# Fitting an antibody to an HPt domain

A tyrosine on a loop stands out in an otherwise mostly helical site, and both chains of the starting antibody Fv reach toward it. It belongs to the target, an HPt domain-containing protein from Pseudomonadota. All structures and binding outcomes here come from computation, not measurement.

Target sequence: MTHPVLDPRLGVECTYGDPVTWREALDLLYDLLPEYADNLSAALKAGDTVRMHSVAHGLSGASSYCGTVAVHASAKQLEALCLYENASALGEAVNTVLHNIGRLMHLRQSGLPAADGDPIY

Starting design: VH: EVQLVESGGGLVQPGRSLRLSCAASGFSISEYNINWVRQAPGKGLEWVSGIERDLGGASYADSVQGRFTISRDNGKNSLYLQMNSLRAEDTALYFCAKIGRSKPGSSEFDVWGQGTMVTVSS VL: QSELTQPRSVSGSPGQSVTISCTGSSSNRGRYLAVHWYQQHPGKAPKLLISGSTKRPSGVPDRFSGSKSGNTASLTISGLQAEDEADYYCQSIDLKRNTNVFGTGTDVTVL

Predicted complex (target, then binder):
Amino acid sequence: MTHPVLDPRLGVECTYGDPVTWREALDLLYDLLPEYADNLSAALKAGDTVRMHSVAHGLSGASSYCGTVAVHASAKQLEALCLYENASALGEAVNTVLHNIGRLMHLRQSGLPAADGDPIY
Amino acid sequence: EVQLVESGGGLVQPGRSLRLSCAASGFSISEYNINWVRQAPGKGLEWVSGIERDLGGASYADSVQGRFTISRDNGKNSLYLQMNSLRAEDTALYFCAKIGRSKPGSSEFDVWGQGTMVTVSS
Amino acid sequence: QSELTQPRSVSGSPGQSVTISCTGSSSNRGRYLAVHWYQQHPGKAPKLLISGSTKRPSGVPDRFSGSKSGNTASLTISGLQAEDEADYYCQSIDLKRNTNVFGTGTDVTVL
Repeated sequence: MTHPVLDPRLGVECTYGDPVTWREALDLLYDLLPEYADNLSAALKAGDTVRMHSVAHGLSGASSYCGTVAVHASAKQLEALCLYENASALGEAVNTVLHNIGRLMHLRQSGLPAADGDPIY
Repeated sequence: EVQLVESGGGLVQPGRSLRLSCAASGFSISEYNINWVRQAPGKGLEWVSGIERDLGGASYADSVQGRFTISRDNGKNSLYLQMNSLRAEDTALYFCAKIGRSKPGSSEFDVWGQGTMVTVSS
Repeated sequence: QSELTQPRSVSGSPGQSVTISCTGSSSNRGRYLAVHWYQQHPGKAPKLLISGSTKRPSGVPDRFSGSKSGNTASLTISGLQAEDEADYYCQSIDLKRNTNVFGTGTDVTVL
């Protein structure tokens, strides 16, 4: 299933109907994305499933408020897969998260939509 | 009527283990997240652990990471906290508390149990 | 690490208004999304008063109101009554750690 990169109305709903809080949450997520990406890449390279799970958990939480559906869904899937020791599935799941982080970072360069905007795929 | 009832508290020596239970009624734990929160005598509230109702994982406060394990049994509509390597600073009243919305990112605790007391002392 | 700071105590006479602040440190700027508030009477479990910084659950009197501006959330109790004497806690999520954080707690006394 194809998930939006950003669904602003969902993000506002998740922040209890407050567009200002939504924008604060989204700005914070953007500040953290490079760190999440670097830590996830390093954990994969080291085969460190414990670290991989920890990063995925943090990213899943931080993205849950923002309407960043693709990042959130892929982080949540990675978090779940870290409970089952399947090395080939973990690599693919990590790469999906990194891809979605890249999509979301690129969107900022193109301009973020208003709080009442349509989902961006 | 939505209720949470904790049990399993007691007096234990440092280094020992206890298992707390939280029985839910009036709602399904498959639909709402439940967390553990504790309160040391005369002190404030401290979040301990949460578990996602979905595929997601468990999370823990730094103070209990590696020693405590949260789990659930949907068939018994119950949440558990396995507490290993107990320390004096774990002495507290342990509450389970329900997250009030099933939406992603929900974090308010709308229903609380009355707590079960854990005392860790020589 | 992360901490939500509240005044240790506030007091007021019946009928007055009191306000309780809940402030994250300057290093936590933007980390706190929605702030929730709880009332706890001695020997009792906490009770949710305000969710999402401003939303009052069903059954909570309208003399309780919440607001948030920048890094500070506030709970206001207008028309203070004897039964409002209790401890009050704020709570939010530390987005960086993805952990729940409770405030330091405030003892409200009705004079």

Antibody residues are marked VH or VL and numbered sequentially along each chain; unmarked residues, such as that tyrosine, Y16, are the target's. Each mutant is made from and compared with the parent, the best design so far.

## 1. VL K96->H

Q: VL K96 in CDR-L3 only grazes E35 and Y36. What happens with histidine there?

A: Predicted binding is about the same, and the parent stays. The ring also comes near L32 and G58, but all its contacts are faint. A few contacts form elsewhere, including VH P104 with H72, without evident benefit.

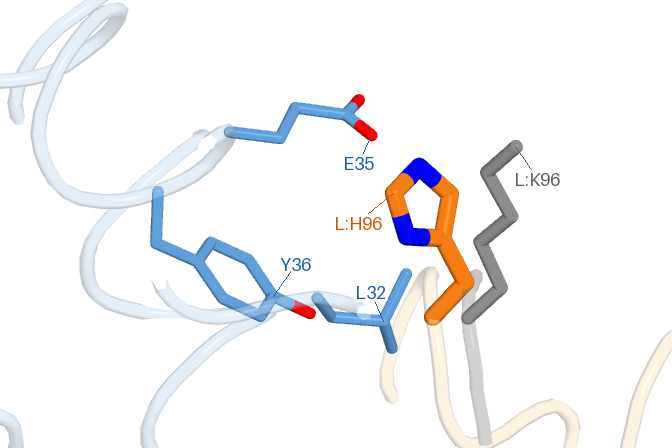
VL K96->H beside L32, E35 and Y36, with the old side chain gray, the new one orange and target residues blue. These views use one predicted model apiece and draw its polar contacts as dashes; the text goes by what most predictions agree on, which may be fewer bonds.

## 2. VH S106->F

Q: VH S106 in CDR-H3 lies at the edge of Y16. How does phenylalanine compare?

A: It is predicted to impair binding, so serine stays. The ring rests against C14 and Y16, and VL N98 gains a backbone hydrogen bond to H57. These added contacts do not explain the setback.

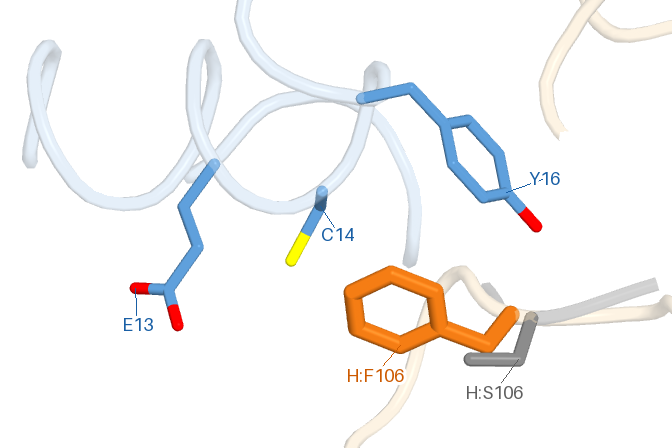
VH S106->F with target E13, C14 and Y16.

## 3. VH E108->R

Q: VH E108 in CDR-H3 lies against Y16 and hydrogen-bonds to it. What does reversing the charge with arginine do?

A: The modelled interaction gets weaker, and the mutant is dropped. Arginine hardly reaches Y16, which also loses its packing with VH R101 and its bond to the VH S107 backbone. A carboxylate can accept a hydrogen bond from a tyrosine hydroxyl. Arginine's side chain cannot, and it probably unsettles its neighbours too.

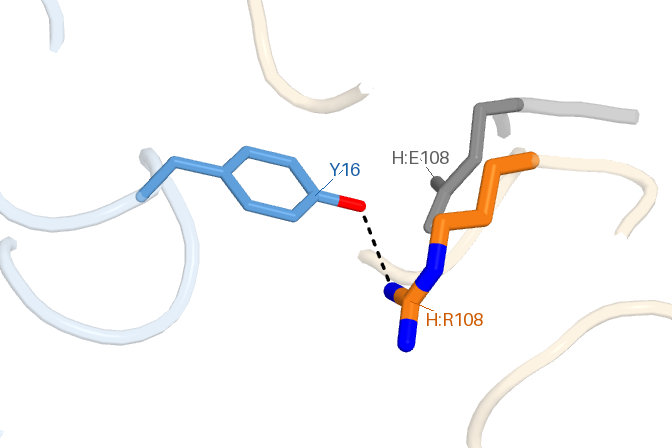
VH E108->R with target Y16.

## 4. VH A58->T + VL L95->F

Q: VH A58 in CDR-H2 brushes H53 and H57, while VL L95 in CDR-L3 sits against L28 and Y65. What follows when they become threonine and phenylalanine?

A: The pair is predicted to improve binding and becomes the parent. Phenylalanine keeps leucine's partners and adds A25, L29, L32 and A62, whereas threonine remains peripheral. CDR-H3 gains contacts with S64, although VL I93 leaves Y65. Fuller coverage of a hydrophobic patch is the likely reason, but neither substitution is tested alone.

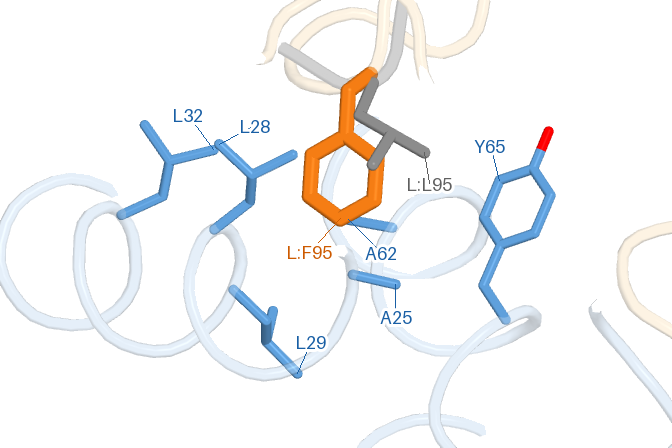
VL L95->F among target A25, L28, L29, L32, A62 and Y65.

## 5. VH L55->W + VH K103->V

Q: VH L55 in CDR-H2 contacts K76 and A80, and VH K103 in CDR-H3 forms a salt bridge with E13. How do tryptophan and valine fare in their places?

A: The modelled interaction holds level, and neither is kept. Tryptophan trades K76 for E79 and L83, while valine still touches E13 but has no charge to pair with it. Broader packing may offset the lost salt bridge.

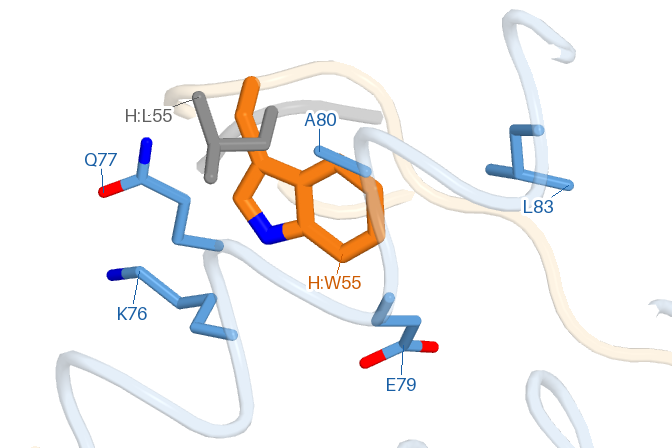
VH L55->W with target K76, Q77, E79, A80 and L83.

## 6. VL A34->P

Q: VL A34 in CDR-L1 rests on Y16. What does proline do here?

A: The modelled interaction gets stronger, making this the new parent. Proline touches both Y16 and Y65, and VH S107 gains a hydrogen bond to Y65. Its nonpolar ring probably suits the two aromatic side chains, and its restricted backbone may steady the loop.

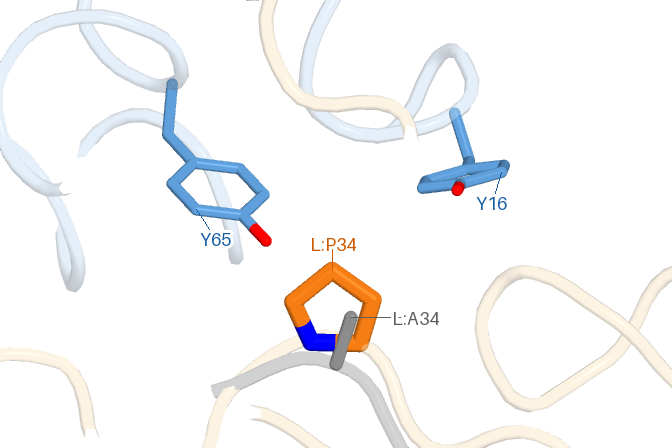
VL A34->P with target Y16 and Y65.

## 7. VL N98->H

Q: VL N98 in CDR-L3 lies against H57 and G61, hydrogen-bonding to both the side chain and backbone of H57. What changes with histidine?

A: This substitution is predicted to impair binding and is discarded. The packing and the bond from the antibody's backbone survive, but both bonds made by asparagine's side chain disappear, as does the one between VH S107 and Y65. Histidine is also polar, yet its ring probably cannot match the amide's geometry.

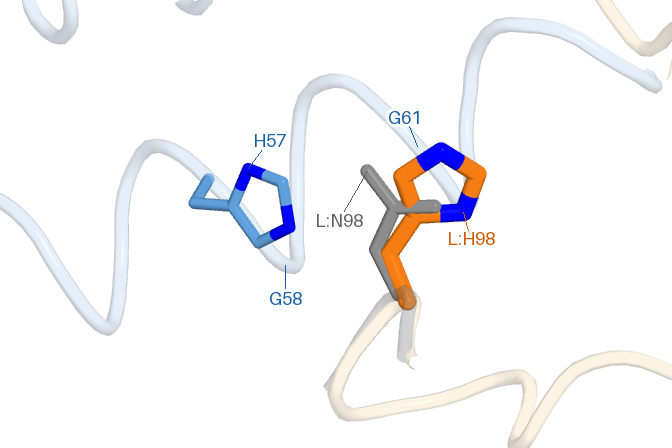
VL N98->H with target H57, G58 and G61.

## 8. VL S51->R

Q: The framework residue VL S51 makes glancing contact with Y16. Does arginine's extra length matter?

A: Predicted binding hardly moves, so the parent stands. Arginine does settle against Y16, but that ring already has many partners and may gain little from another.

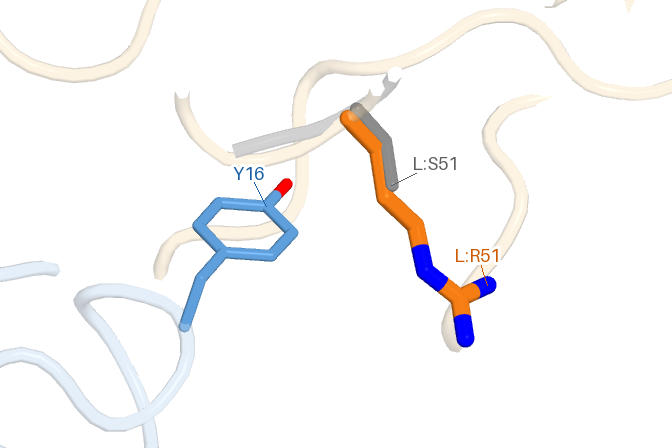
VL S51->R with target Y16.

## 9. VH P104->K + VH S106->F

Q: In CDR-H3, VH P104 sits against C14 and S64, and VH S106 skims Y16. What do lysine and phenylalanine do together?

A: They make no clear difference to predicted binding and are set aside. Lysine moves to H72 and phenylalanine meets Y16. VH E52 gains a salt bridge with K76, while VH R101 and VH K103 lose some contacts, so the changes may cancel. Either the lysine or the newer parent could explain why the cost seen in mutant 2 is absent.

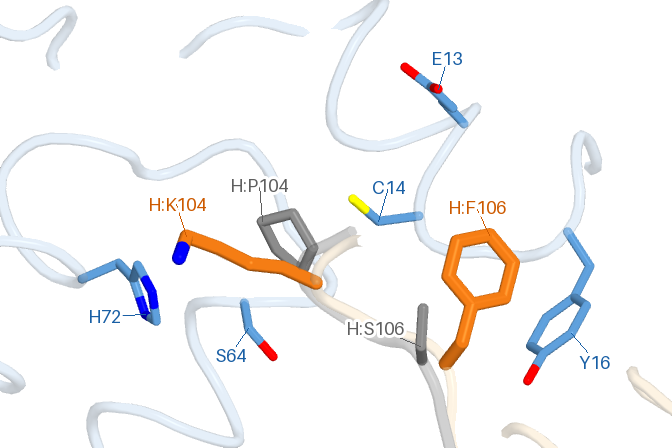
VH P104->K + VH S106->F with target E13, C14, Y16, S64 and H72.

## 10. VL S53->Y + VL R97->H

Q: VL S53 in CDR-L2 has no lasting contact with the target, and VL R97 in CDR-L3 just reaches H57 and G58. What comes of tyrosine and histidine here?

A: Together they are predicted to improve binding, and both pass into the parent. Tyrosine only grazes T21, and histidine is as marginal as arginine. Elsewhere, VL K55 meets Y16 and VL K68 hydrogen-bonds to T21, while VL L33 leaves T21 and E24. The benefit may be indirect and cannot be assigned to either substitution.

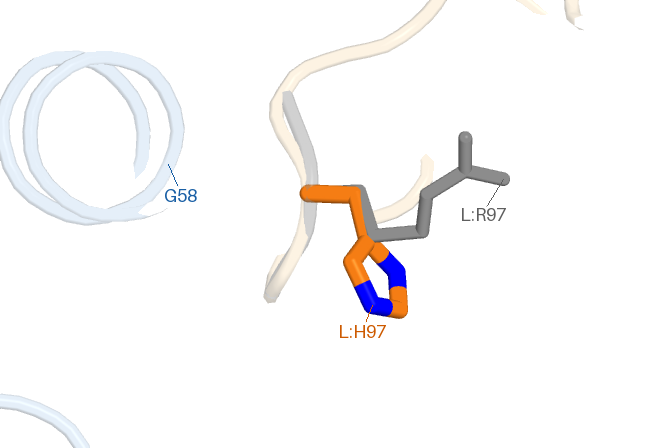
VL R97->H with target G58.

## 11. VH G105->S + VH E108->D

Q: In CDR-H3, the backbone of VH G105 hydrogen-bonds to S64, and VH E108 bonds to Y16. How do serine and the shorter aspartate compare?

A: The modelled interaction is about as strong as before, and the parent is retained. Aspartate preserves the bond and packing with Y16, which, alongside mutant 3, suggests that the carboxylate matters more than its reach. The bonds to S64 and the VH K103 salt bridge with E13 vanish, and the contacts do not show why this costs so little.

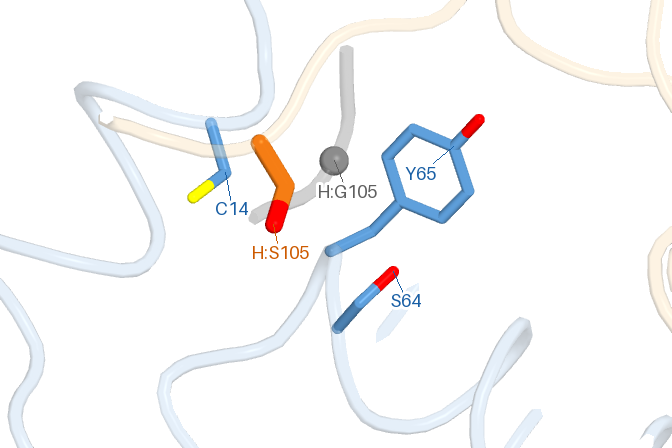
VH G105->S with target C14, S64 and Y65.

## 12. VL H36->L + VL Y53->S

Q: VL H36 in CDR-L1 lies against Y16, and VL Y53 brushes T21. What if the first becomes leucine and the second returns to serine?

A: The modelled interaction gets weaker, so neither is carried forward. Neither new residue holds a contact with the target, and hydrogen bonds to C14, Y65 and T21 are lost elsewhere. Histidine's flat ring may suit Y16 better than branched leucine, but the reversal also undoes half of mutant 10, so either could be responsible.

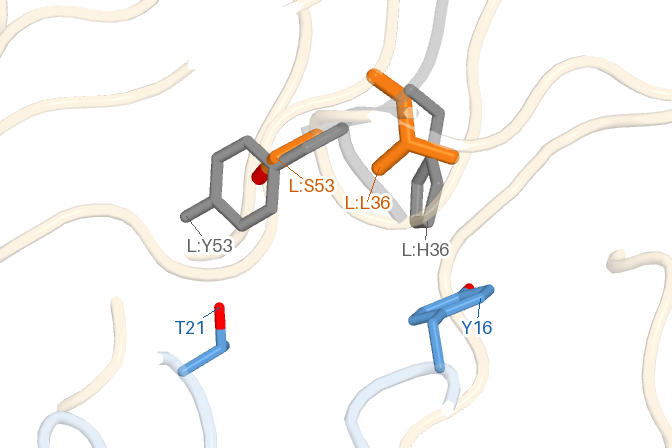
VL H36->L + VL Y53->S with target Y16 and T21.

## 13. VL R31->K

Q: VL R31 in CDR-L1 makes no consistent contact with the target. What is the effect of lysine, which keeps the charge?

A: Predicted binding stays level, and arginine remains. Lysine leans on L28, presumably through its hydrocarbon stem, but this may add little where VL F95 already covers that leucine.

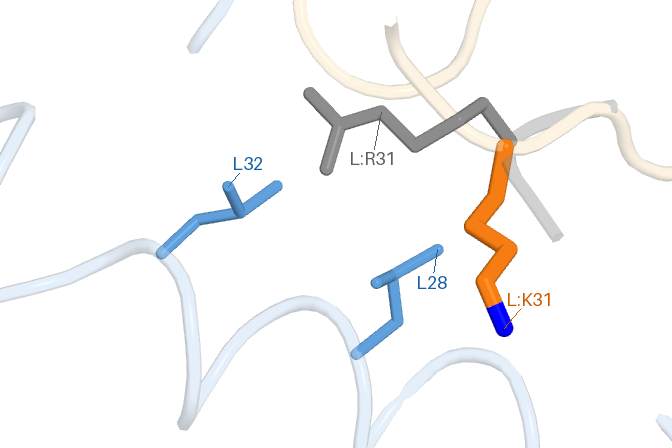
VL R31->K with target L28 and L32.

## 14. VH T58->V + VL S51->G

Q: VH T58 lightly touches H53, H57 and E79, as VL S51 does Y16. What happens when valine and glycine remove both hydroxyls?

A: Little changes in the modelled interaction, and the parent carries on. Both positions keep their faint contacts, suggesting that neither hydroxyl contributes much. VL R31 picks up L28, while VH R101 loses its bond to the C14 backbone.

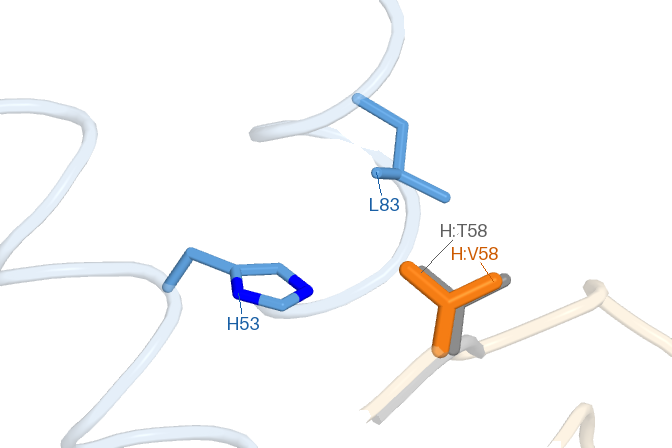
VH T58->V with target H53 and L83.

## 15. VH R101->L + VL K96->M

Q: VH R101 in CDR-H3 bonds to the backbones of E13 and C14 and rests on Y16. In this parent, VL K96 contacts L32 and Y36 and forms a salt bridge with E35. How do uncharged leucine and methionine fare?

A: The mutant is predicted to bind about as well as the parent, which stays. Leucine lets go of the target, while methionine loses the salt bridge but keeps the packing and a backbone bond to Y36. New polar contacts may compensate: VL R29 pairs with E35, and VL N28 bonds to D31.

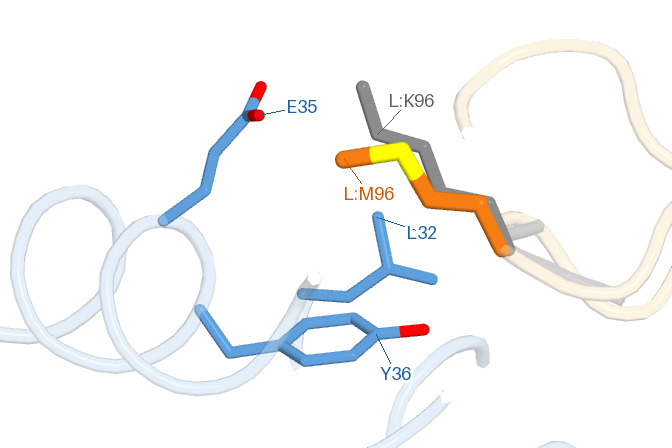
VL K96->M with target L32, E35 and Y36.

## 16. VL S51->F

Q: VL S51 still sits on the fringe of Y16. What does an aromatic ring do there?

A: Predicted binding is essentially unchanged, and serine is kept. Phenylalanine meets Y16 as VL K55 leaves it, perhaps an even exchange. With arginine and glycine also tolerated, this position seems to have little preference.

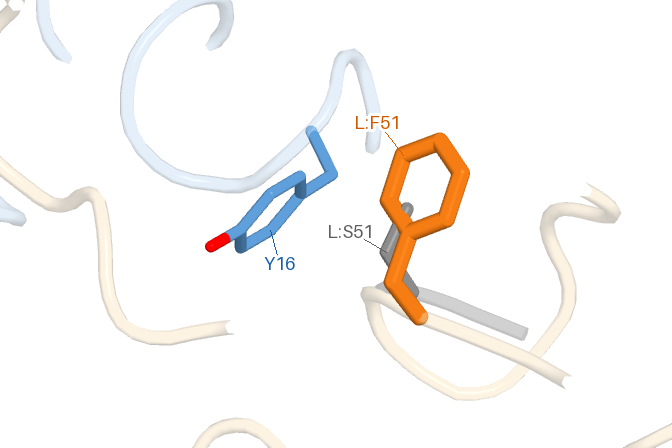
VL S51->F with target Y16.

## What this target wants from a binder

The best design overall is mutant 10, predicted to bind far better than the start. It carries VH A58->T + VL A34->P + VL S53->Y + VL L95->F + VL R97->H.

Final design: VH: EVQLVESGGGLVQPGRSLRLSCAASGFSISEYNINWVRQAPGKGLEWVSGIERDLGGTSYADSVQGRFTISRDNGKNSLYLQMNSLRAEDTALYFCAKIGRSKPGSSEFDVWGQGTMVTVSS VL: QSELTQPRSVSGSPGQSVTISCTGSSSNRGRYLPVHWYQQHPGKAPKLLISGYTKRPSGVPDRFSGSKSGNTASLTISGLQAEDEADYYCQSIDFKHNTNVFGTGTDVTVL

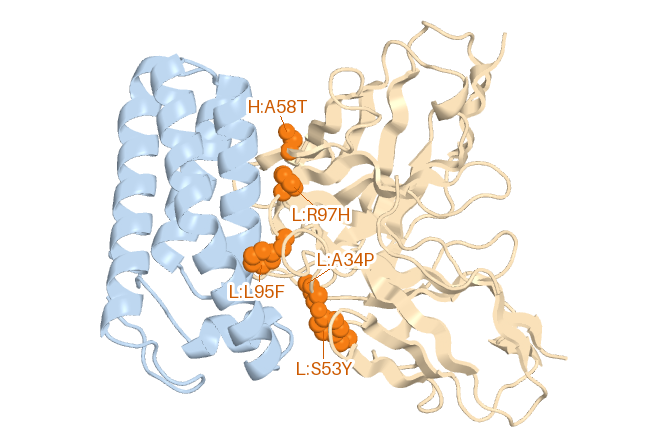
The final complex, with the target pale blue, the antibody pale orange and side chains that differ from the start as orange spheres.

The predictions favor nonpolar rings at two places: proline at VL 34, touching Y16 and Y65, and phenylalanine at VL 95, covering the helical patch around L28, L32 and Y65. Only proline's benefit is isolated. VL F95 is favored together with VH T58, and VL Y53 together with VL H97.

They also favor well-matched polar groups: an acidic side chain at VH 108 for Y16, asparagine at VL 98 for H57, and possibly histidine at VL 36 beside Y16. Salt bridges from VH D54 to K76 and from VL K68 to E24 appear in both the starting and final models, though neither position is varied.

The predictions argue against arginine at VH 108, histidine at VL 98, phenylalanine alone at VH 106, and VL H36->L + VL Y53->S. Extra bulk beside Y16 at VL 51 brings no expected gain, which suggests that fit matters more here than simply adding contacts.